# Tuning a minibinder against a HigA antidote protein

The starting design was a 77-residue minibinder that lay with its third helix across its target, a bacterial addiction module antidote protein of the HigA family.

Target: MREVPYPHPGEILLEEYLKPLGLTQYRLAKAIGVPAPRIGEIVAERRSITADTGLRLSRFFGQSPEFWTGLQASYDREMTRDLMADTLAAIVPWSELSKVTPAAKAAAPRAATSGKRSSRS

Starting binder: MKISEMSVKEVYELLKDIESYSEEELADLISQIKEYYDRLGKEEVSEEEEDERGKNNDTLFYVMDRLEKKLEEKRAQ

The predicted pose of the binder on its target:
Amino acid sequence: MREVPYPHPGEILLEEYLKPLGLTQYRLAKAIGVPAPRIGEIVAERRSITADTGLRLSRFFGQSPEFWTGLQASYDREMTRDLMADTLAAIVPWSELSKVTPAAKAAAPRAATSGKRSSRS
Amino acid sequence: MKISEMSVKEVYELLKDIESYSEEELADLISQIKEYYDRLGKEEVSEEEEDERGKNNDTLFYVMDRLEKKLEEKRAQ
């Protein structure tokens, strides 16, 4: 069983704003000056909210400039985390990698390339 | 029947048969509904009519989206 704890921003737009206000997607699009299909695609969860659209929505609804793009970023992060869980699990955090290769200031490569130059996770 | 000659309610009712459409039928319906959606969106209407026009446009988009998702499913089979 799988449950996405973060709703797509389009679901939030539809359920928390459009429906309670009795505002159609079409009228919203006209009010903020974007093509109507863009709003429809966001609500259908086929389109991400860009900075441009997010700023227009935030102005229209009276929210902070980053409200919608923040929701989008959170959704993207959580969905990507789920999709690449195995990939992420295979990455060794620097905190663990550095314990195996102590930070010897003169770690010359005598025994294989014990030295590393990796990024943290 | 041509989608352009149907009411929006009749277009919505096309979803009753969504499981029976072929890929070709889905592509054709989607194309026709898009044209209808675009045409309706370009009509000049009074402020009093904007809510109804908006509901109609939203309905057409919903039907188009449902058909597009079904088409994607068939192509993934």

In the middle of that helix, Arg53 and Asn57 rested against target Tyr26, Asp58 hydrogen-bonded to the backbone of target Gln25 and Tyr26, and Phe61 covered target Gly40 and Glu41. Salt bridges flanked this core: Glu47, Glu50 and Asp51 met target Arg27 or Lys30, while Asp65 and Glu72 met target Arg46. From the binder's second helix, Tyr37 reached target Pro37.

All structures here, and all gains, losses and ties, are computational estimates rather than measurements. Each mutant was built on the best design so far, the incumbent, and every mutation was in the binder.

## 1. Tyr37Ile + Asp58Gln + Asp65Gln

The predicted affinity conferred by Tyr37Ile + Asp58Gln + Asp65Gln trailed the incumbent's by a wide margin. The mutant had no reliable placement on the target. Contacts with target Pro37, Arg46 and the Gln25–Tyr26 backbone were all at stake, so no single mutation could be blamed.

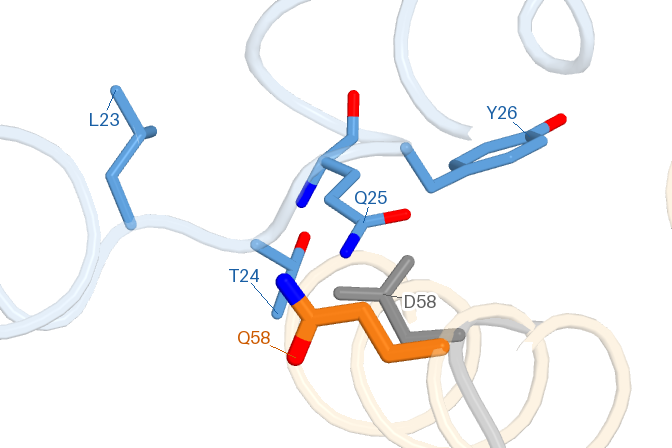
Asp58Gln, overlaid on the earlier pose near target Thr24, Gln25 and Tyr26, with the old side chain gray, the new one orange and target residues blue. These views use one predicted model apiece and draw its polar contacts as dashes; a bond that most other predictions lack is treated as absent in the text.

## 2. Gly54Ile + Lys55Arg

With Gly54Ile + Lys55Arg, predicted binding deteriorated sharply relative to the incumbent. Both original residues had grazed target Thr24, with Gly54 also near target Tyr26, and no convincing complex emerged without them. Glycine may have allowed a close approach that a branched side chain blocked.

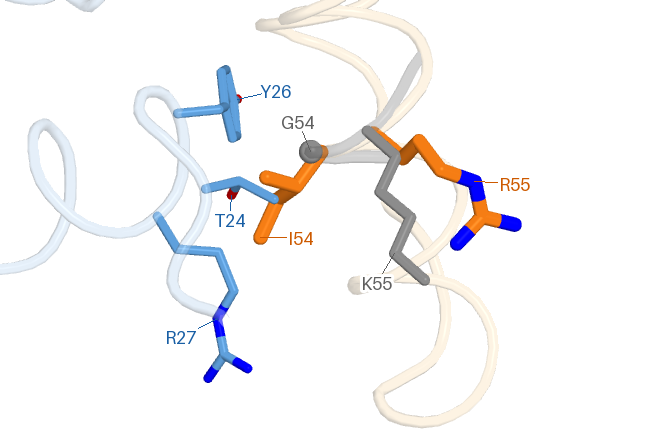
Gly54Ile + Lys55Arg, overlaid on the earlier pose beside target Thr24, Tyr26 and Arg27.

## 3. Arg53Ile

Relative to the incumbent, Arg53Ile made the design a far better predicted binder. Arginine had leaned on target Tyr26 while holding its positive charge near target Lys30. Isoleucine kept the packing without the charge, so relief of repulsion was the likely benefit. This mutant became the incumbent.

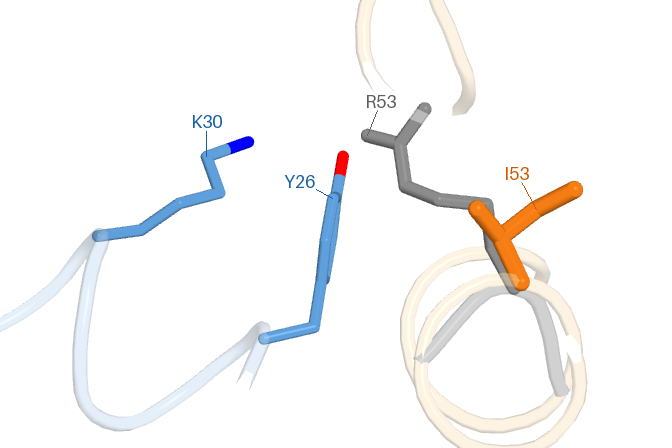
Arg53Ile with target Tyr26 and Lys30.

## 4. Tyr37Val + Ile53Glu + Phe61Arg

Carrying Tyr37Val + Ile53Glu + Phe61Arg, the design was predicted to bind far worse than the incumbent. Its position on the target became uncertain. The side chain facing target Pro37 shrank, and two nonpolar packing residues became charged. Burying charge is costly, though any of the three changes could have contributed.

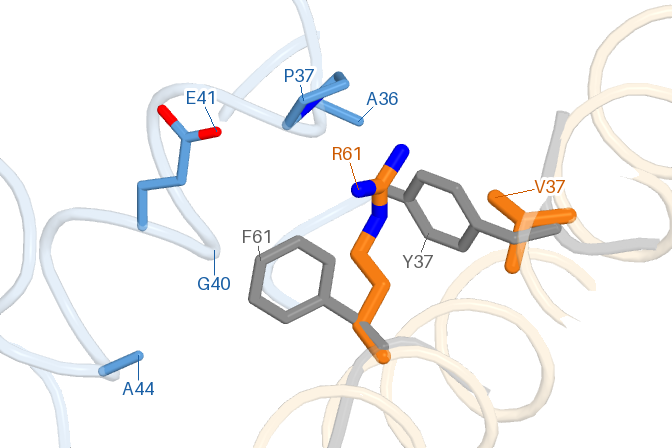
Phe61Arg and Tyr37Val, overlaid on the earlier pose near target Pro37, Gly40 and Glu41.

## 5. Ile3Val + Asn57His + Glu68Thr

The computed affinity conferred by Ile3Val + Asn57His + Glu68Thr exceeded the incumbent's. Like asparagine, His57 lay against target Tyr26, where its ring perhaps offered a broader surface. Before and after, position 3 made no lasting target contact and position 68 only brushed target Arg46. Binder Lys69 lost a hydrogen bond to the backbone of target Ala44. The source of the gain was not isolated, and all three mutations were carried forward.

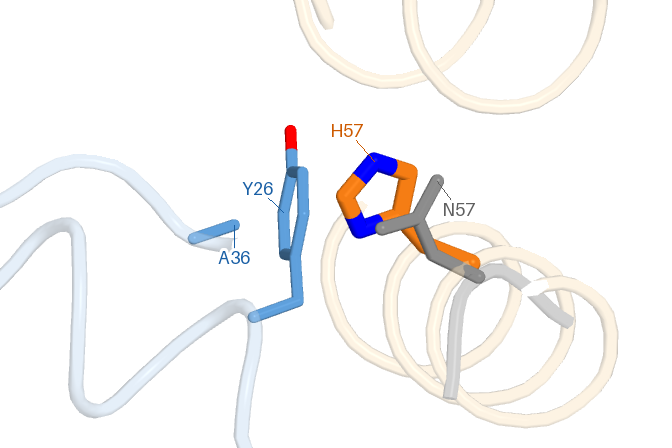
Asn57His with target Tyr26 and Ala36.

## 6. Glu43Phe + Gly54Glu + Glu72Gln

For Glu43Phe + Gly54Glu + Glu72Gln, modelled binding fell far below the incumbent's. No dependable binding geometry was found. Glu43, in a binder loop, had only skimmed target Tyr26, so the likelier costs were crowding at position 54 and removal of the charge that paired Glu72 with target Arg46.

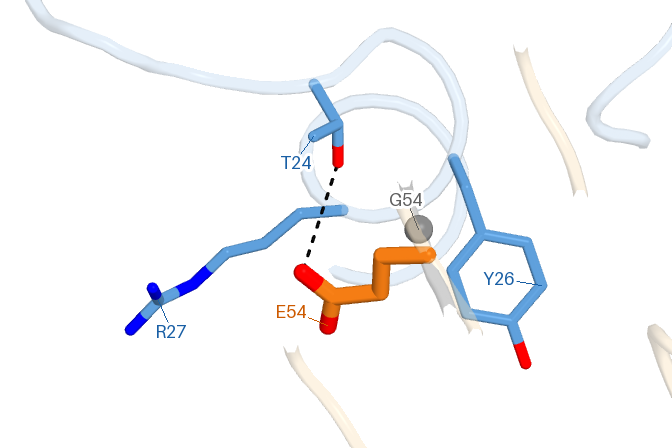
Gly54Glu with target Thr24, Tyr26 and Arg27.

## 7. Phe61Trp

Phe61Trp made the design a poorer predicted binder than the incumbent. Tryptophan still covered target Gly40 and Glu41, and it added packing against target Pro37 and a hydrogen bond to the target's Gly40 backbone. These contacts did not explain the decline, though the larger ring may have fitted less comfortably.

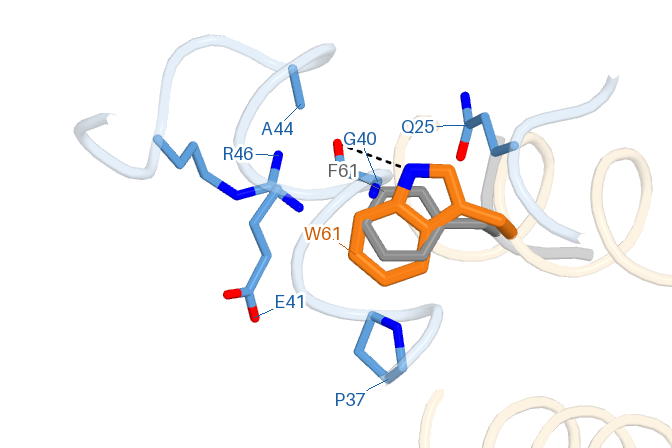
Phe61Trp with target Pro37, Gly40, Glu41 and their neighbours.

## 8. Tyr37Ala

With Tyr37Ala, the design was expected to bind far worse than the incumbent. Tyrosine had rested on target Pro37, and trimming it to a methyl group was enough to leave the complex without a trustworthy arrangement. Aromatic rings pack well against proline, and this pair probably served as an anchor.

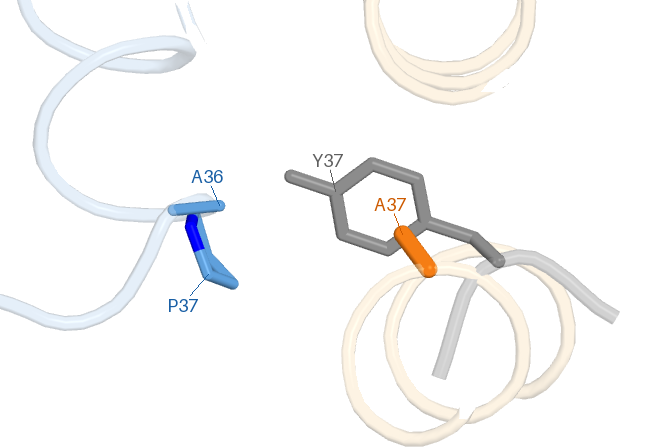
Tyr37Ala with target Ala36 and Pro37.

## 9. Phe61Gln + Asp65Ala

The predicted affinity of the Phe61Gln + Asp65Ala mutant lagged far behind the incumbent's. It could not be placed with confidence. Both the ring over target Gly40 and Glu41 and the carboxylate paired with target Arg46 were gone, which plausibly undermined neighbouring parts of the interface.

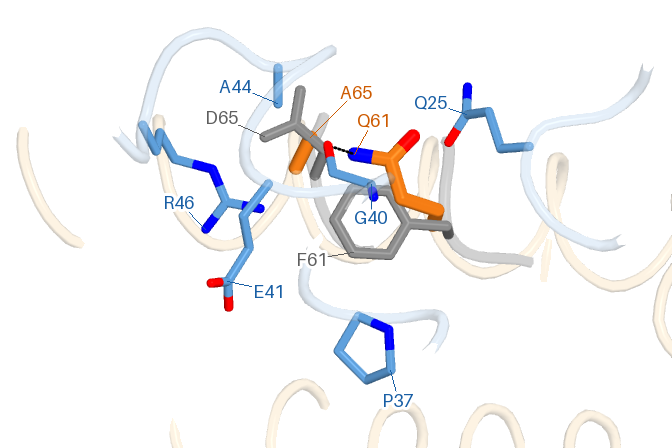
Phe61Gln + Asp65Ala with target residues including Gly40, Glu41 and Arg46.

## 10. Lys55Gly + Phe61Tyr

With Lys55Gly + Phe61Tyr, computed binding deteriorated greatly against the incumbent. The contacts gave no clear reason. Tyrosine kept phenylalanine's packing and added a hydrogen bond to the backbone of target Glu41, position 55 still grazed target Thr24, and binder Asp51 gained a salt bridge to target Arg27. A second glycine beside Gly54 may have destabilized the binder's helix, or the new hydroxyl may have been costly to bury.

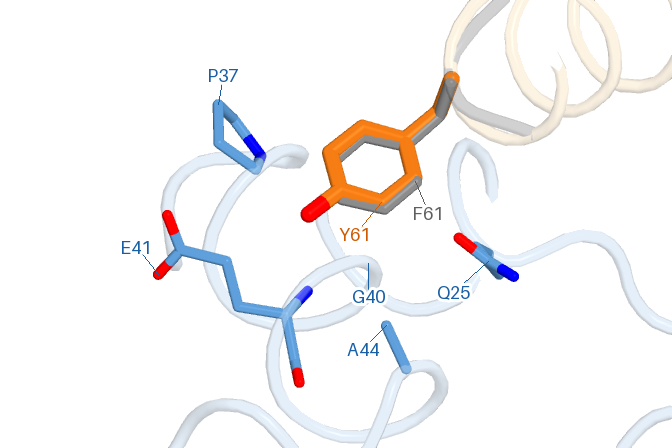
Phe61Tyr with target Gly40, Glu41 and nearby residues.

## 11. Asp51Asn + Ile53Ala

Compared with the incumbent, Asp51Asn + Ile53Ala gave a poorer predicted binder. Position 51 went from no persistent contact to a light touch on target Gly22 and Thr24, and binder Glu50 gained packing against target Arg27. Alanine, however, lost isoleucine's hold on target Tyr26, which seemed the likelier cause.

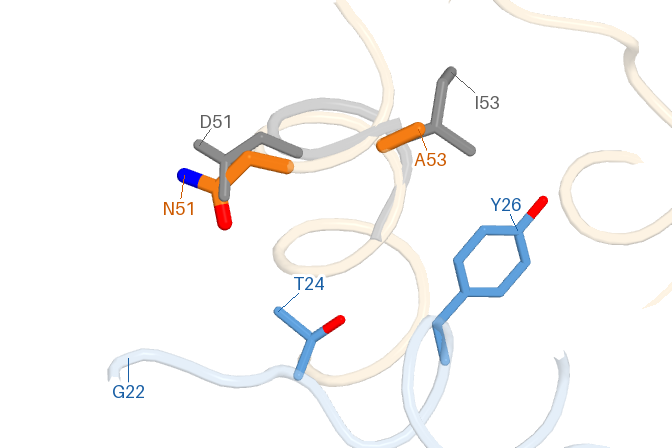
Asp51Asn + Ile53Ala with target Gly22, Thr24 and Tyr26.

## 12. Val45Trp + Glu50Trp + Asp65Gln

Carrying Val45Trp + Glu50Trp + Asp65Gln, the design was modelled as binding far worse than the incumbent. No credible docked structure resulted. Binder Val45 had hardly met target Tyr26, but Glu50 had paired with target Arg27 and Lys30, and Asp65 with target Arg46. Lost charge on both flanks, added bulk, or both could have been responsible.

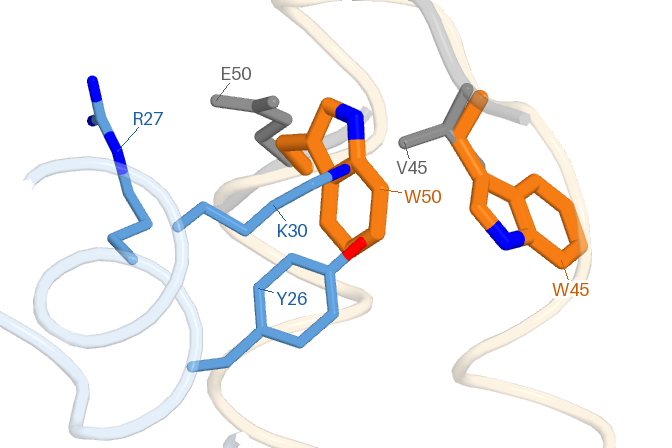
Glu50Trp and Val45Trp, overlaid on the earlier pose near target Tyr26, Arg27 and Lys30.

## 13. Lys69Asn

The predicted affinity conferred by Lys69Asn roughly equalled the incumbent's. Lysine had lain against target Arg46 despite their like charges, whereas asparagine hydrogen-bonded to it. Better electrostatics may have been offset by lost packing. The incumbent kept Lys69.

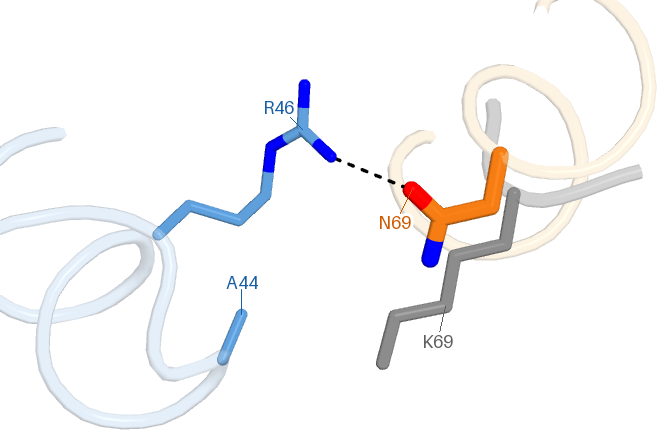
Lys69Asn with target Ala44 and Arg46.

## 14. Tyr21Phe + Ile53His

With Tyr21Phe + Ile53His, predicted binding improved on the incumbent. Histidine took over isoleucine's contact with target Tyr26, and binder Glu50 gained packing against target Arg27. A mostly neutral ring may suit the tyrosine without repelling target Lys30. Position 21, in a binder loop, made no stable target contact either way, though an indirect effect remained possible. Both mutations were carried forward.

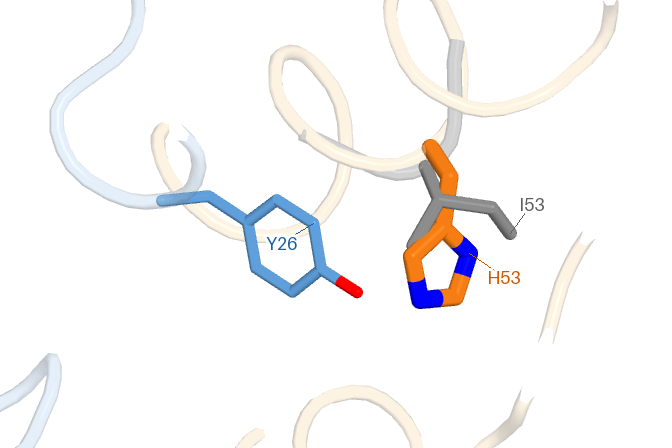
Ile53His with target Tyr26.

## 15. Asp51Glu + Asp65Phe + Arg75Lys

Relative to the incumbent, Asp51Glu + Asp65Phe + Arg75Lys made a much poorer predicted binder. Position 51 stayed marginal and position 75 stayed off the interface. Phe65 settled against target Ala44 and Arg46, but the Asp65 salt bridge disappeared, as did binder Lys69's packing on that arginine. Nonpolar contact apparently could not replace the charge pair.

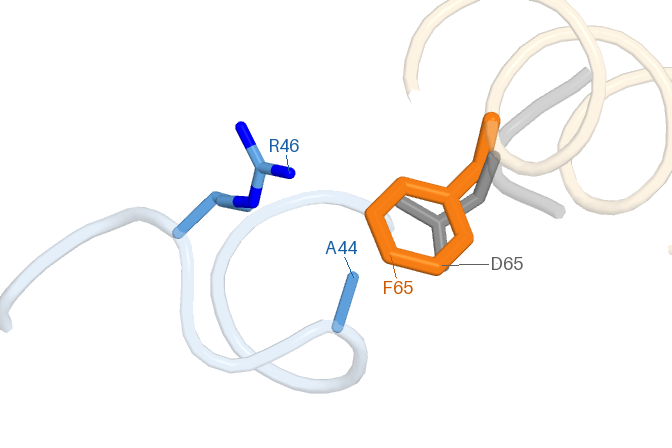
Asp65Phe with target Ala44 and Arg46.

## 16. Asp51Tyr + Asp65Phe

Bearing Asp51Tyr + Asp65Phe, the design was predicted to bind far worse than the incumbent. Tyr51 pressed against target Thr24, which aspartate had only brushed. Phe65 again traded a salt bridge for packing, binder Lys69 lost its packing on target Arg46, and binder Glu50 lost its bridge to target Lys30. The repeated drop implicated Asp65Phe, although it was never tested alone.

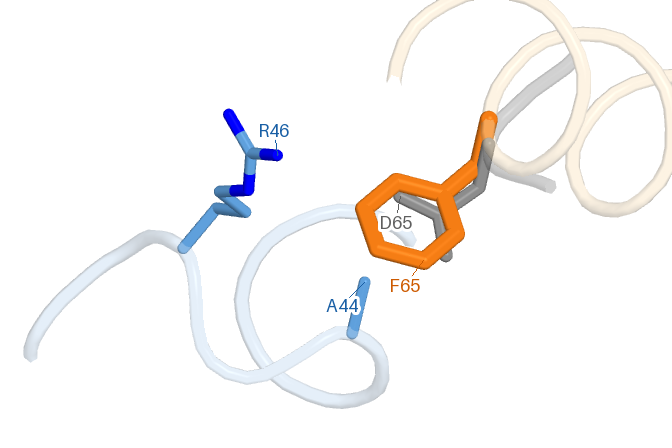
Asp65Phe beside target Ala44 and Arg46.

## What this target wants

The best design combined Ile3Val + Tyr21Phe + Arg53His + Asn57His + Glu68Thr. It had a confidently modelled interface and was predicted to bind far better than the start.

Final binder: MKVSEMSVKEVYELLKDIESFSEEELADLISQIKEYYDRLGKEEVSEEEEDEHGKNHDTLFYVMDRLTKKLEEKRAQ

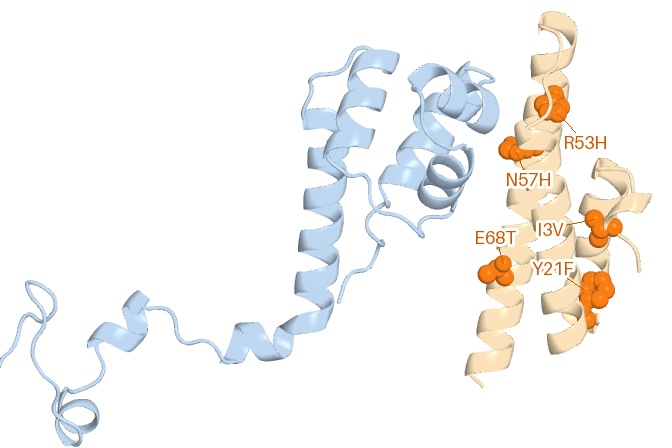
The final complex, with the target pale blue, the binder pale orange and side chains that differ from the start as orange spheres.

The predictions favored a core of rings on the binder: Tyr37 on target Pro37, Phe61 over target Gly40 and Glu41, and histidines 53 and 57 against target Tyr26. Position 53 did best with a largely uncharged side chain big enough to reach that tyrosine. Asp58 kept its hydrogen bonds to the target backbone, and acidic residues held the flanks, with Glu50 facing target Arg27 and Lys30, and Asp65 and Glu72 facing target Arg46.

Single mutations argued against alanine at binder position 37, arginine at 53 and tryptophan at 61. Combined mutations suggested, less directly, that a designer should avoid enlarging Gly54, putting another glycine beside it or removing those flanking acids. Extra contacts alone did not ensure better predicted binding.